The target is a SWIM zinc finger family protein from an unclassified Cenarchaeum, and the sequence used here may be just one domain of it.

Target sequence: MNSREERGQAIAQRKNQIHRIDNTNYQANSQSSNKQYDIISIEYGWTCSCPDHRFRHVCCKHIHAVEISRKMREAVQKTVTIR

The binder is a 69-residue minibinder that starts as: SYAEMDRFMDQYLPYSRRIRRLMRAGRFAAAYRVVDRIRSAELRGAARRYANWLYRRAMAGLPIPEPDQ

The predicted pose of the binder on its target:
Amino acid sequence: MNSREERGQAIAQRKNQIHRIDNTNYQANSQSSNKQYDIISIEYGWTCSCPDHRFRHVCCKHIHAVEISRKMREAVQKTVTIR
Amino acid sequence: SYAEMDRFMDQYLPYSRRIRRLMRAGRFAAAYRVVDRIRSAELRGAARRYANWLYRRAMAGLPIPEPDQ
Repeated sequence: MNSREERGQAIAQRKNQIHRIDNTNYQANSQSSNKQYDIISIEYGWTCSCPDHRFRHVCCKHIHAVEISRKMREAVQKTVTIR
Repeated sequence: SYAEMDRFMDQYLPYSRRIRRLMRAGRFAAAYRVVDRIRSAELRGAARRYANWLYRRAMAGLPIPEPDQ
């Protein structure tokens, strides 16, 4: 797991850092400021408004956090369905 | 590609900032007029979902995020 993935996992586990608007639209608190970032799924993939994603063209920690949060949500739903 | 992702954000962010500013000012109808002017269905959909989320926060007395960018 790379550094961005590790940091993304930490964000996903902390309270109130990832806000779900719906399946395709999230808000993430910046971990270094009072800013919030937009994380949006579009035709070409997940986008994030943070500088890491915008300028380095990478899957930033915020996108990783959203993906992990979604997997955690999916796992809970699967458990409920199995019952 | 990242080029298309950047293009989306270059177009989206000015709308999201304008919508957020209007919602913080209590100008809800004006915020929704900004959404309705967006021609791209994908962009408009994202903006509407964000506007709805902001509106629900405002009605619940929750803070509207301030962008410091």

The site spreads across the target's strands, their adjoining loops and part of a helix. Target Ile40, Ile42, Tyr44 and Thr47 offer a largely nonpolar surface, with the acids Asp22, Asp38 and Glu43 and the basic Arg54 around it. The binder meets this surface with its first and third helices, while its C-terminal loop lies near target Lys35 and Gln36. All the structures and changes in binding described here come from computation, not experiment.

## Variant 1: Pro14Val, Ile64Thr and Glu66Met

Binder Pro14 sits in helix 1, and Ile64 and Glu66 in the terminal loop. Only Glu66 reaches the target, grazing Gln36. Together the swaps are expected to enhance affinity, and all three are carried forward.

Val14 and Thr64 make no lasting contact, and Met66 only brushes target Asn34 and Gln36. Elsewhere, binder Met5 picks up target Ile42, while binder Tyr2, Ala46 and Pro65 lose their packing against target Val58, Ile40 and Gln36, respectively. These contacts hardly explain the gain. Removing a proline may steady helix 1, but no swap can be credited from this variant alone.

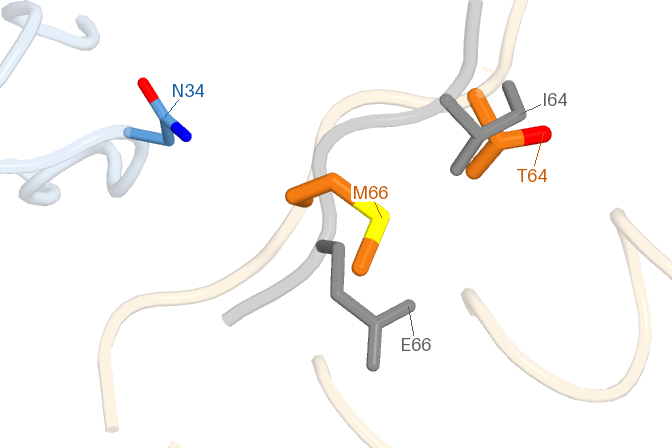
Glu66Met and Ile64Thr near target Asn34, with old side chains in gray, new ones in orange and target residues in blue. Each close-up shows one of several predicted models, with close polar atoms joined by dashes; the description keeps to bonds found in a majority of the models.

## Variant 2: Glu42Tyr

Binder Glu42, in helix 3, rests against target Ile42 and hydrogen-bonds to the backbone of target Glu43, close to that residue's own negative charge. Tyrosine here is expected to reduce affinity, so the glutamate stays.

The ring keeps the Ile42 contact and removes the charge conflict, but its hydrogen bond goes to the backbone of target Ser41. Binder Glu4 also loses its hydrogen bond to target Tyr44. The original backbone bond may be worth more than the relief from repulsion.

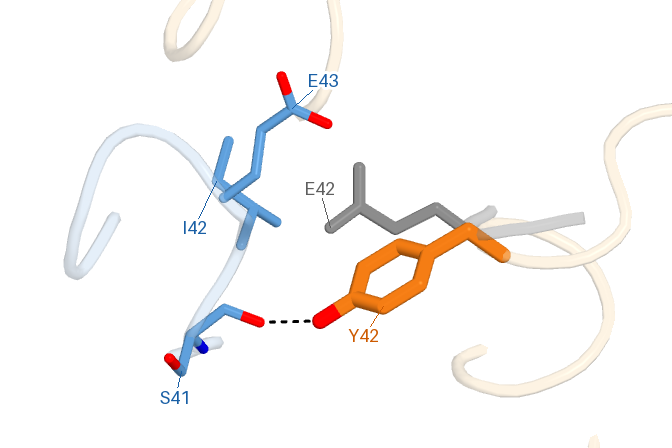
Glu42Tyr beside target Ser41, Ile42 and Glu43.

## Variant 3: Phe8Glu

From helix 1, binder Phe8 lays its ring against target Ile40 and Ile42. The swap to glutamate is expected to reduce affinity sharply and is dropped.

The modelled binder no longer settles into a reliable position, so there are no new contacts to read. Most likely the isoleucines need a hydrophobic partner: a carboxylate would have to shed water there with nothing to pair with.

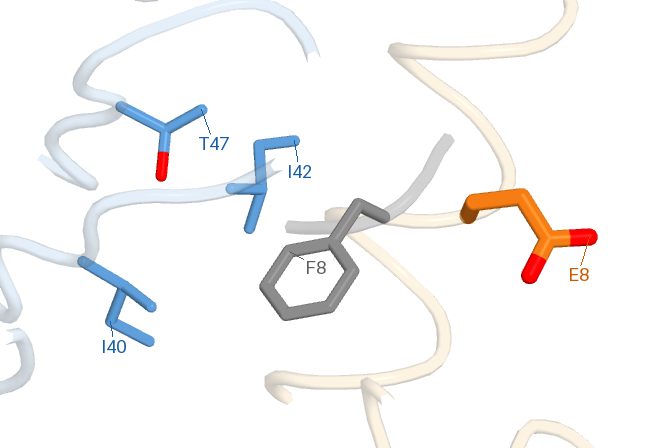
Phe8Glu laid onto the earlier design's pose, with target Ile40, Ile42 and Thr47.

## Variant 4: Glu4Trp, Met9His and Trp53Phe

In helix 1, binder Glu4 lies against target Tyr44 and hydrogen-bonds to it, while Met9 nestles among target Thr47, Cys48, Ser49 and Arg54. In helix 3, Trp53 covers target Ile21 and Gln27. This combination is expected to reduce affinity greatly, and none of it is kept.

No dependable complex emerges. Histidine is stiffer and more polar than methionine, tryptophan replaces a carboxylate with bulk, and phenylalanine covers less surface than tryptophan. Any of these could contribute.

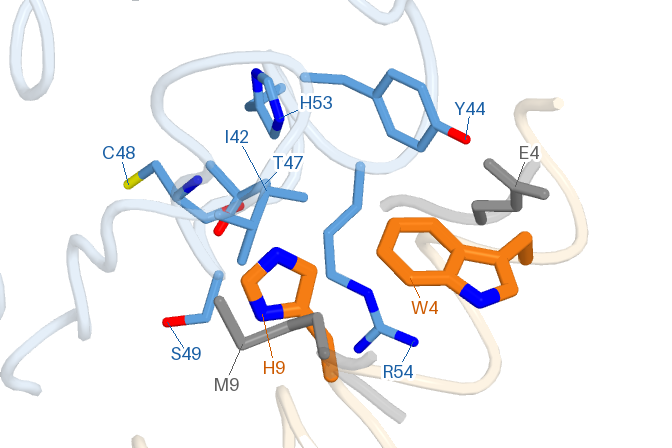
Met9His and Glu4Trp among target residues including Tyr44, Thr47, Cys48, Ser49 and Arg54.

## Variant 5: Asp68Tyr

Binder Asp68, near the end of the terminal loop, only skims target Lys35 and Gln36. With tyrosine, predicted affinity is essentially unchanged, and the best design so far keeps its aspartate.

Tyr68 makes fuller contact, against target Asn34 and Lys35, but the backbone hydrogen bond from binder Ala46 to target Asn25 disappears. The effects may cancel, or contacts from a presumably mobile tail may simply count for little.

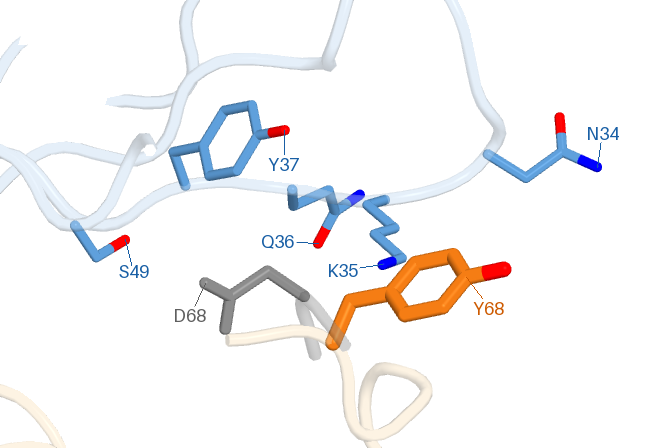
Asp68Tyr with target Asn34, Lys35, Gln36, Tyr37 and Ser49.

## Variant 6: Ser16Lys

Binder Ser16 lies in helix 1 and has no persistent contact with the target. Lysine in its place is expected to enhance affinity, and this variant becomes the best design so far.

The longer side chain reaches target Asp38, lying along it and forming a salt bridge. That pairing probably accounts for the gain, since it uses a position that was idle at the interface. It appears to outweigh the packing lost between binder Leu13 and target Ser49, and between binder Tyr50 and target Ile21.

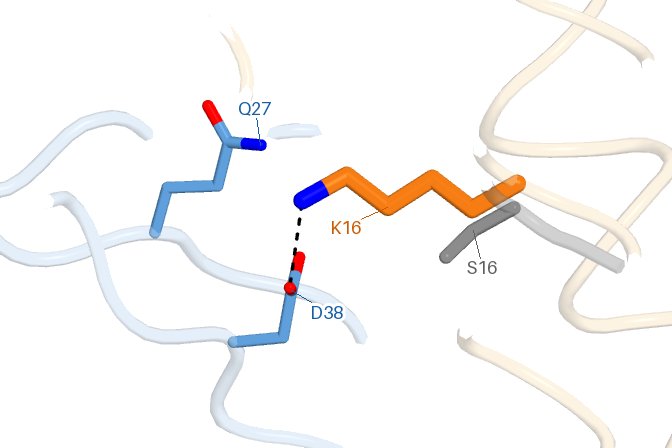
Ser16Lys with target Gln27 and Asp38.

## Variant 7: Met5Gln, Asp6Tyr and Tyr12Leu

All three swaps fall in helix 1. Binder Met5 contacts target Ile42, Tyr44 and Thr47, and Asp6 forms a salt bridge with target Arg54. Binder Tyr12 lies over target Asp38 and Ile40 and hydrogen-bonds to Asn25. The set is expected to reduce affinity severely and is discarded.

The prediction cannot place this binder with confidence. Each swap takes away something plausibly useful: hydrophobicity at position 5, negative charge at 6, and a ring with its hydroxyl at 12. Their shares of the loss cannot be separated.

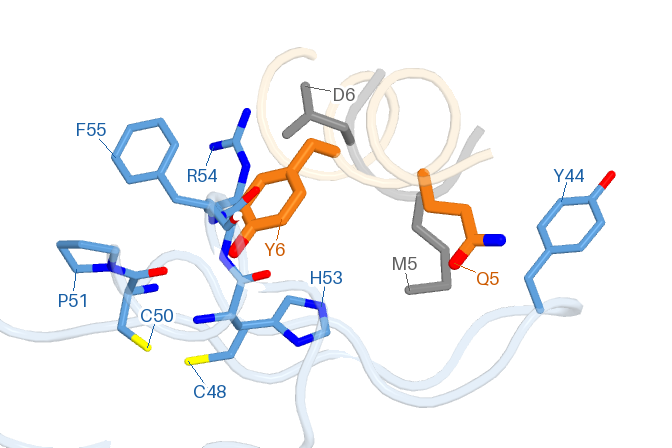
Met5Gln and Asp6Tyr laid onto the earlier design's pose, with target residues including Tyr44, Cys48, His53 and Arg54.

## Variant 8: Glu4Arg, Phe8Met and Pro67Gln

Binder Glu4 engages target Tyr44, Phe8 sits against target Ile40 and Ile42, and Pro67, in the binder's loop, has no regular partner. These swaps are expected to reduce affinity by a wide margin, leaving the best design so far in place.

The binding geometry is again uncertain. Methionine is hydrophobic but lacks phenylalanine's flat, rigid face, and arginine reverses the charge at position 4. Those interface swaps are the likelier causes, though neither is tested alone.

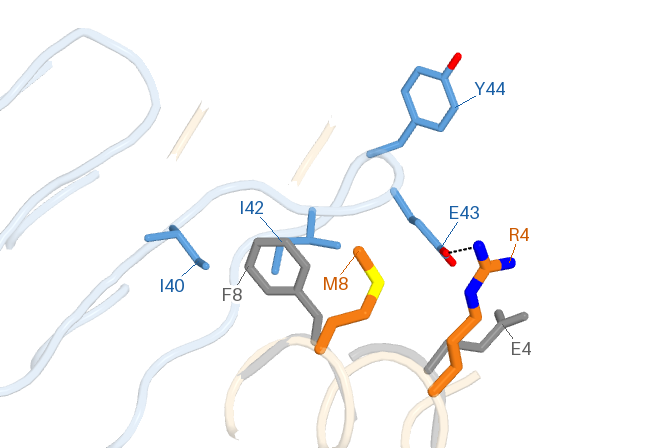
Phe8Met and Glu4Arg beside target Ile40, Ile42, Glu43 and Tyr44.

## Variant 9: Met66Glu

Binder Met66 makes only glancing contact with target Gln36, and this swap restores the starting glutamate. Affinity is expected to stay about level, so methionine is retained.

Glu66 finds no stable partner. Binder Tyr2 gains contact with target His53, and binder Asp68 comes near the like charge of target Asp38. The reversion suggests that the gain in variant 1 owes more to Pro14Val, Ile64Thr or both than to Met66.

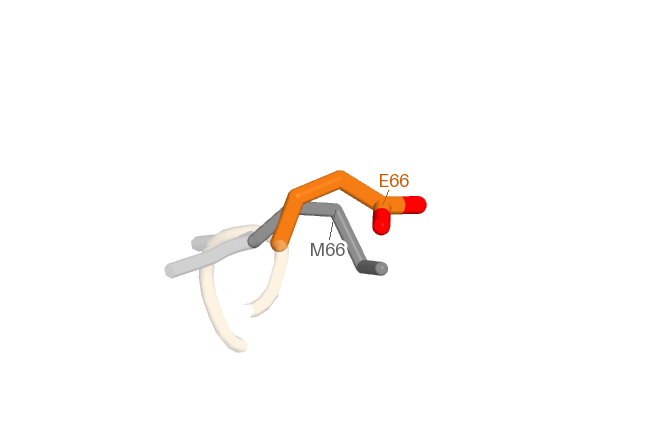
Met66Glu, with no target residue close enough to be drawn.

## Variant 10: Tyr50Lys

In helix 3, binder Tyr50 lightly brushes target Ile21, Asn25 and Gln27. Replacing it with lysine is expected to reduce affinity steeply, and the swap is rejected.

Lys50 does form a hydrogen bond to target Gln27 and a salt bridge with Asp38. However, binder Glu4 and Tyr12 lose their hydrogen bonds to target Tyr44 and Asn25, and binder Met9 loses touch with Asp38. Perhaps the ring helps seat neighbouring side chains, while another lysine adds little at an acid already paired with binder Lys16.

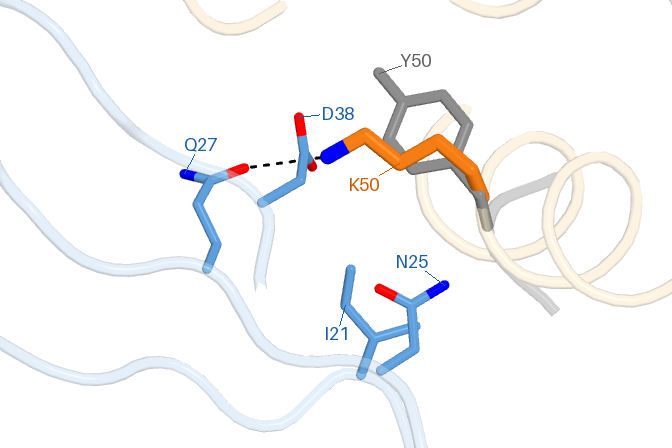
Tyr50Lys with target Ile21, Asn25, Gln27 and Asp38.

## Variant 11: Glu42Arg

This swap reverses the charge of binder Glu42, which touches target Ile42 and bonds to the backbone of the similarly charged target Glu43. Arginine is expected to reduce affinity and is not adopted.

Arg42 keeps the Ile42 contact and turns the repulsion into a salt bridge with Glu43, but the backbone hydrogen bond is gone. Tyrosine loses the same bond, which suggests that it matters more here than matching the charges.

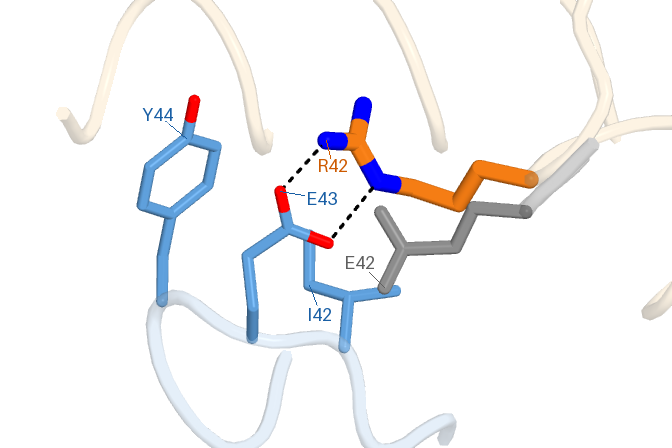
Glu42Arg beside target Ile42, Glu43 and Tyr44.

## Variant 12: Tyr50His

Here a smaller ring replaces binder Tyr50 at the fringe of target Ile21, Asn25 and Gln27. The variant is expected to reduce affinity, so tyrosine remains.

His50 settles against target Ile21, and binder Tyr2 gains target His53, so the contacts do not explain the loss. Histidine costs less than lysine, possibly because it preserves some of tyrosine's aromatic shape.

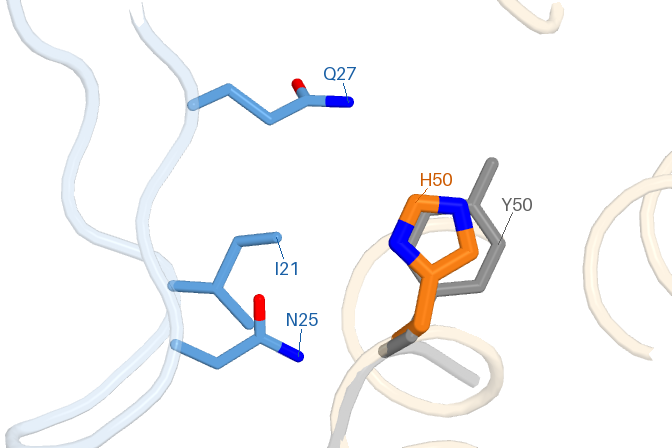
Tyr50His with target Ile21, Asn25 and Gln27.

## Variant 13: Tyr50Arg

Arginine now takes the place of binder Tyr50 and its faint contacts with target Ile21, Asn25 and Gln27. This is expected to reduce affinity greatly, and the best design so far stands.

Arg50 leans on target Ile21, while binder Met9 loses its contact with target Asp38, as it does with Lys50. Across the three replacements, the position seems to prefer a large neutral ring and to tolerate long, positive side chains least. Light contact with the target does not make a residue free to change.

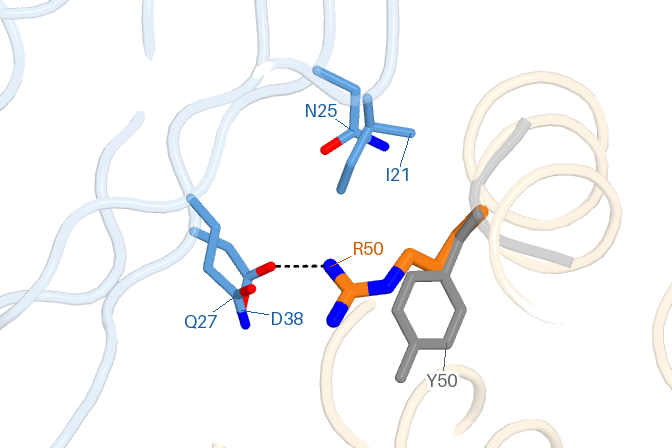
Tyr50Arg with target Ile21, Asn25, Gln27 and Asp38.

## Variant 14: Met9Arg

Binder Met9 reaches from helix 1 in among target Asp38, Thr47, Cys48, Ser49 and Arg54. On its own, the swap to arginine is expected to reduce affinity drastically, and it goes no further.

The model yields no trustworthy bound arrangement. Although Asp38 might seem a partner for arginine, the swap probably forces a bulky, charged group into a snug space beside the target's positive Arg54. Flexible, uncharged methionine avoids that problem.

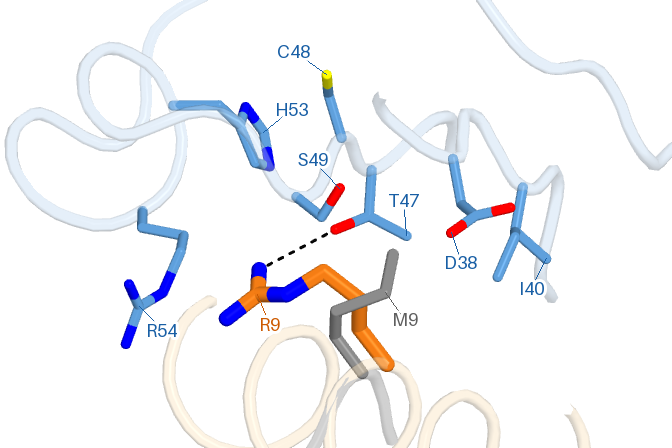
Met9Arg among target residues including Asp38, Thr47, Cys48, Ser49 and Arg54.

## Variant 15: Asp10Phe

Binder Asp10, in helix 1, joins Asp6 in forming salt bridges with target Arg54. Phenylalanine at this position is expected to reduce affinity, so the aspartate is kept.

Phe10 makes no sustained contact, and binder Met9 loses target Arg54 while gaining Ile40. The acid likely contributes directly through its charge, and it may also hold Arg54 where the methionine can rest against it.

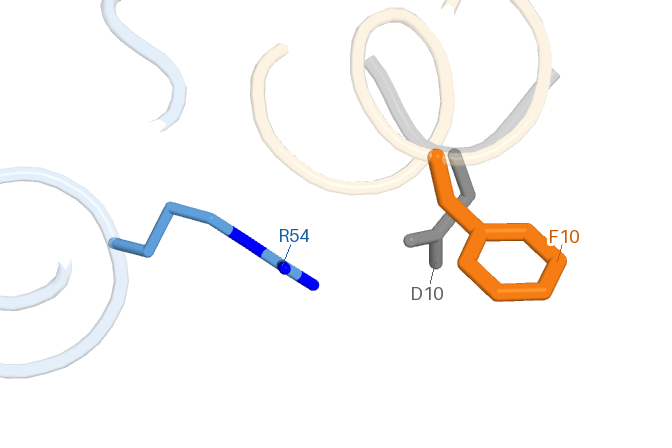
Asp10Phe with target Arg54.

## Variant 16: Arg49Lys

Binder Arg49, in helix 3, lies against target Asp22, forms a salt bridge with it and hydrogen-bonds to target Thr24. The swap to lysine is expected to enhance affinity and is carried forward.

Lys49 makes the same interactions. Elsewhere, binder Tyr2 gains target His53 and binder Asp68 approaches target Asp38, but both shifts also occur in variant 9 without benefit. The contacts therefore leave the gain unexplained, although lysine's smaller charged tip may fit more easily.

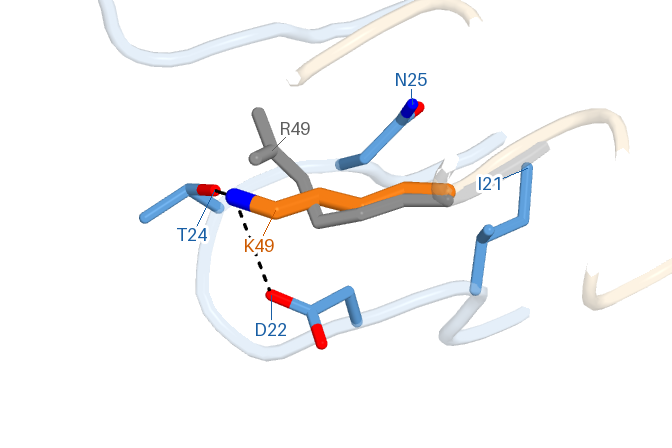
Arg49Lys with target Ile21, Asp22, Thr24 and Asn25.

## The final design and what the target wants

The best design overall is variant 16, which carries Pro14Val, Ser16Lys, Arg49Lys, Ile64Thr and Glu66Met. Together these swaps are expected to enhance affinity greatly over the start, and the interface is predicted with confidence.

Final sequence: SYAEMDRFMDQYLVYKRRIRRLMRAGRFAAAYRVVDRIRSAELRGAARKYANWLYRRAMAGLPTPMPDQ

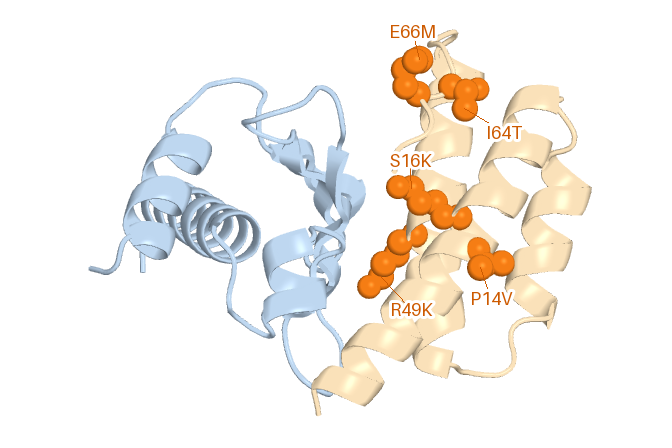
The whole final complex, with the target in pale blue, the binder in pale orange and side chains that differ from the start as orange spheres.

The predictions favor a hydrophobic face on binder helix 1, with Phe8 against target Ile40 and Ile42, and Met9 beside target Thr47, Cys48 and Ser49. The charged swap tried at each is very costly. Binder Glu4, Met5, Asp6, Tyr12 and Trp53 also line the interface, but they change only in groups, so their individual importance is uncertain.

Around that face, the predictions favor an acid at binder position 10 for target Arg54, and lysines at 16 and 49 for target Asp38 and Asp22. They also favor glutamate at 42, with its hydrogen bond to the target backbone, and tyrosine at 50, while loop positions 66 and 68 appear tolerant. The moves they argue against are putting charge into the hydrophobic face, removing the acid at 10, and giving up binder Glu42 or Tyr50 for the sake of a new salt bridge.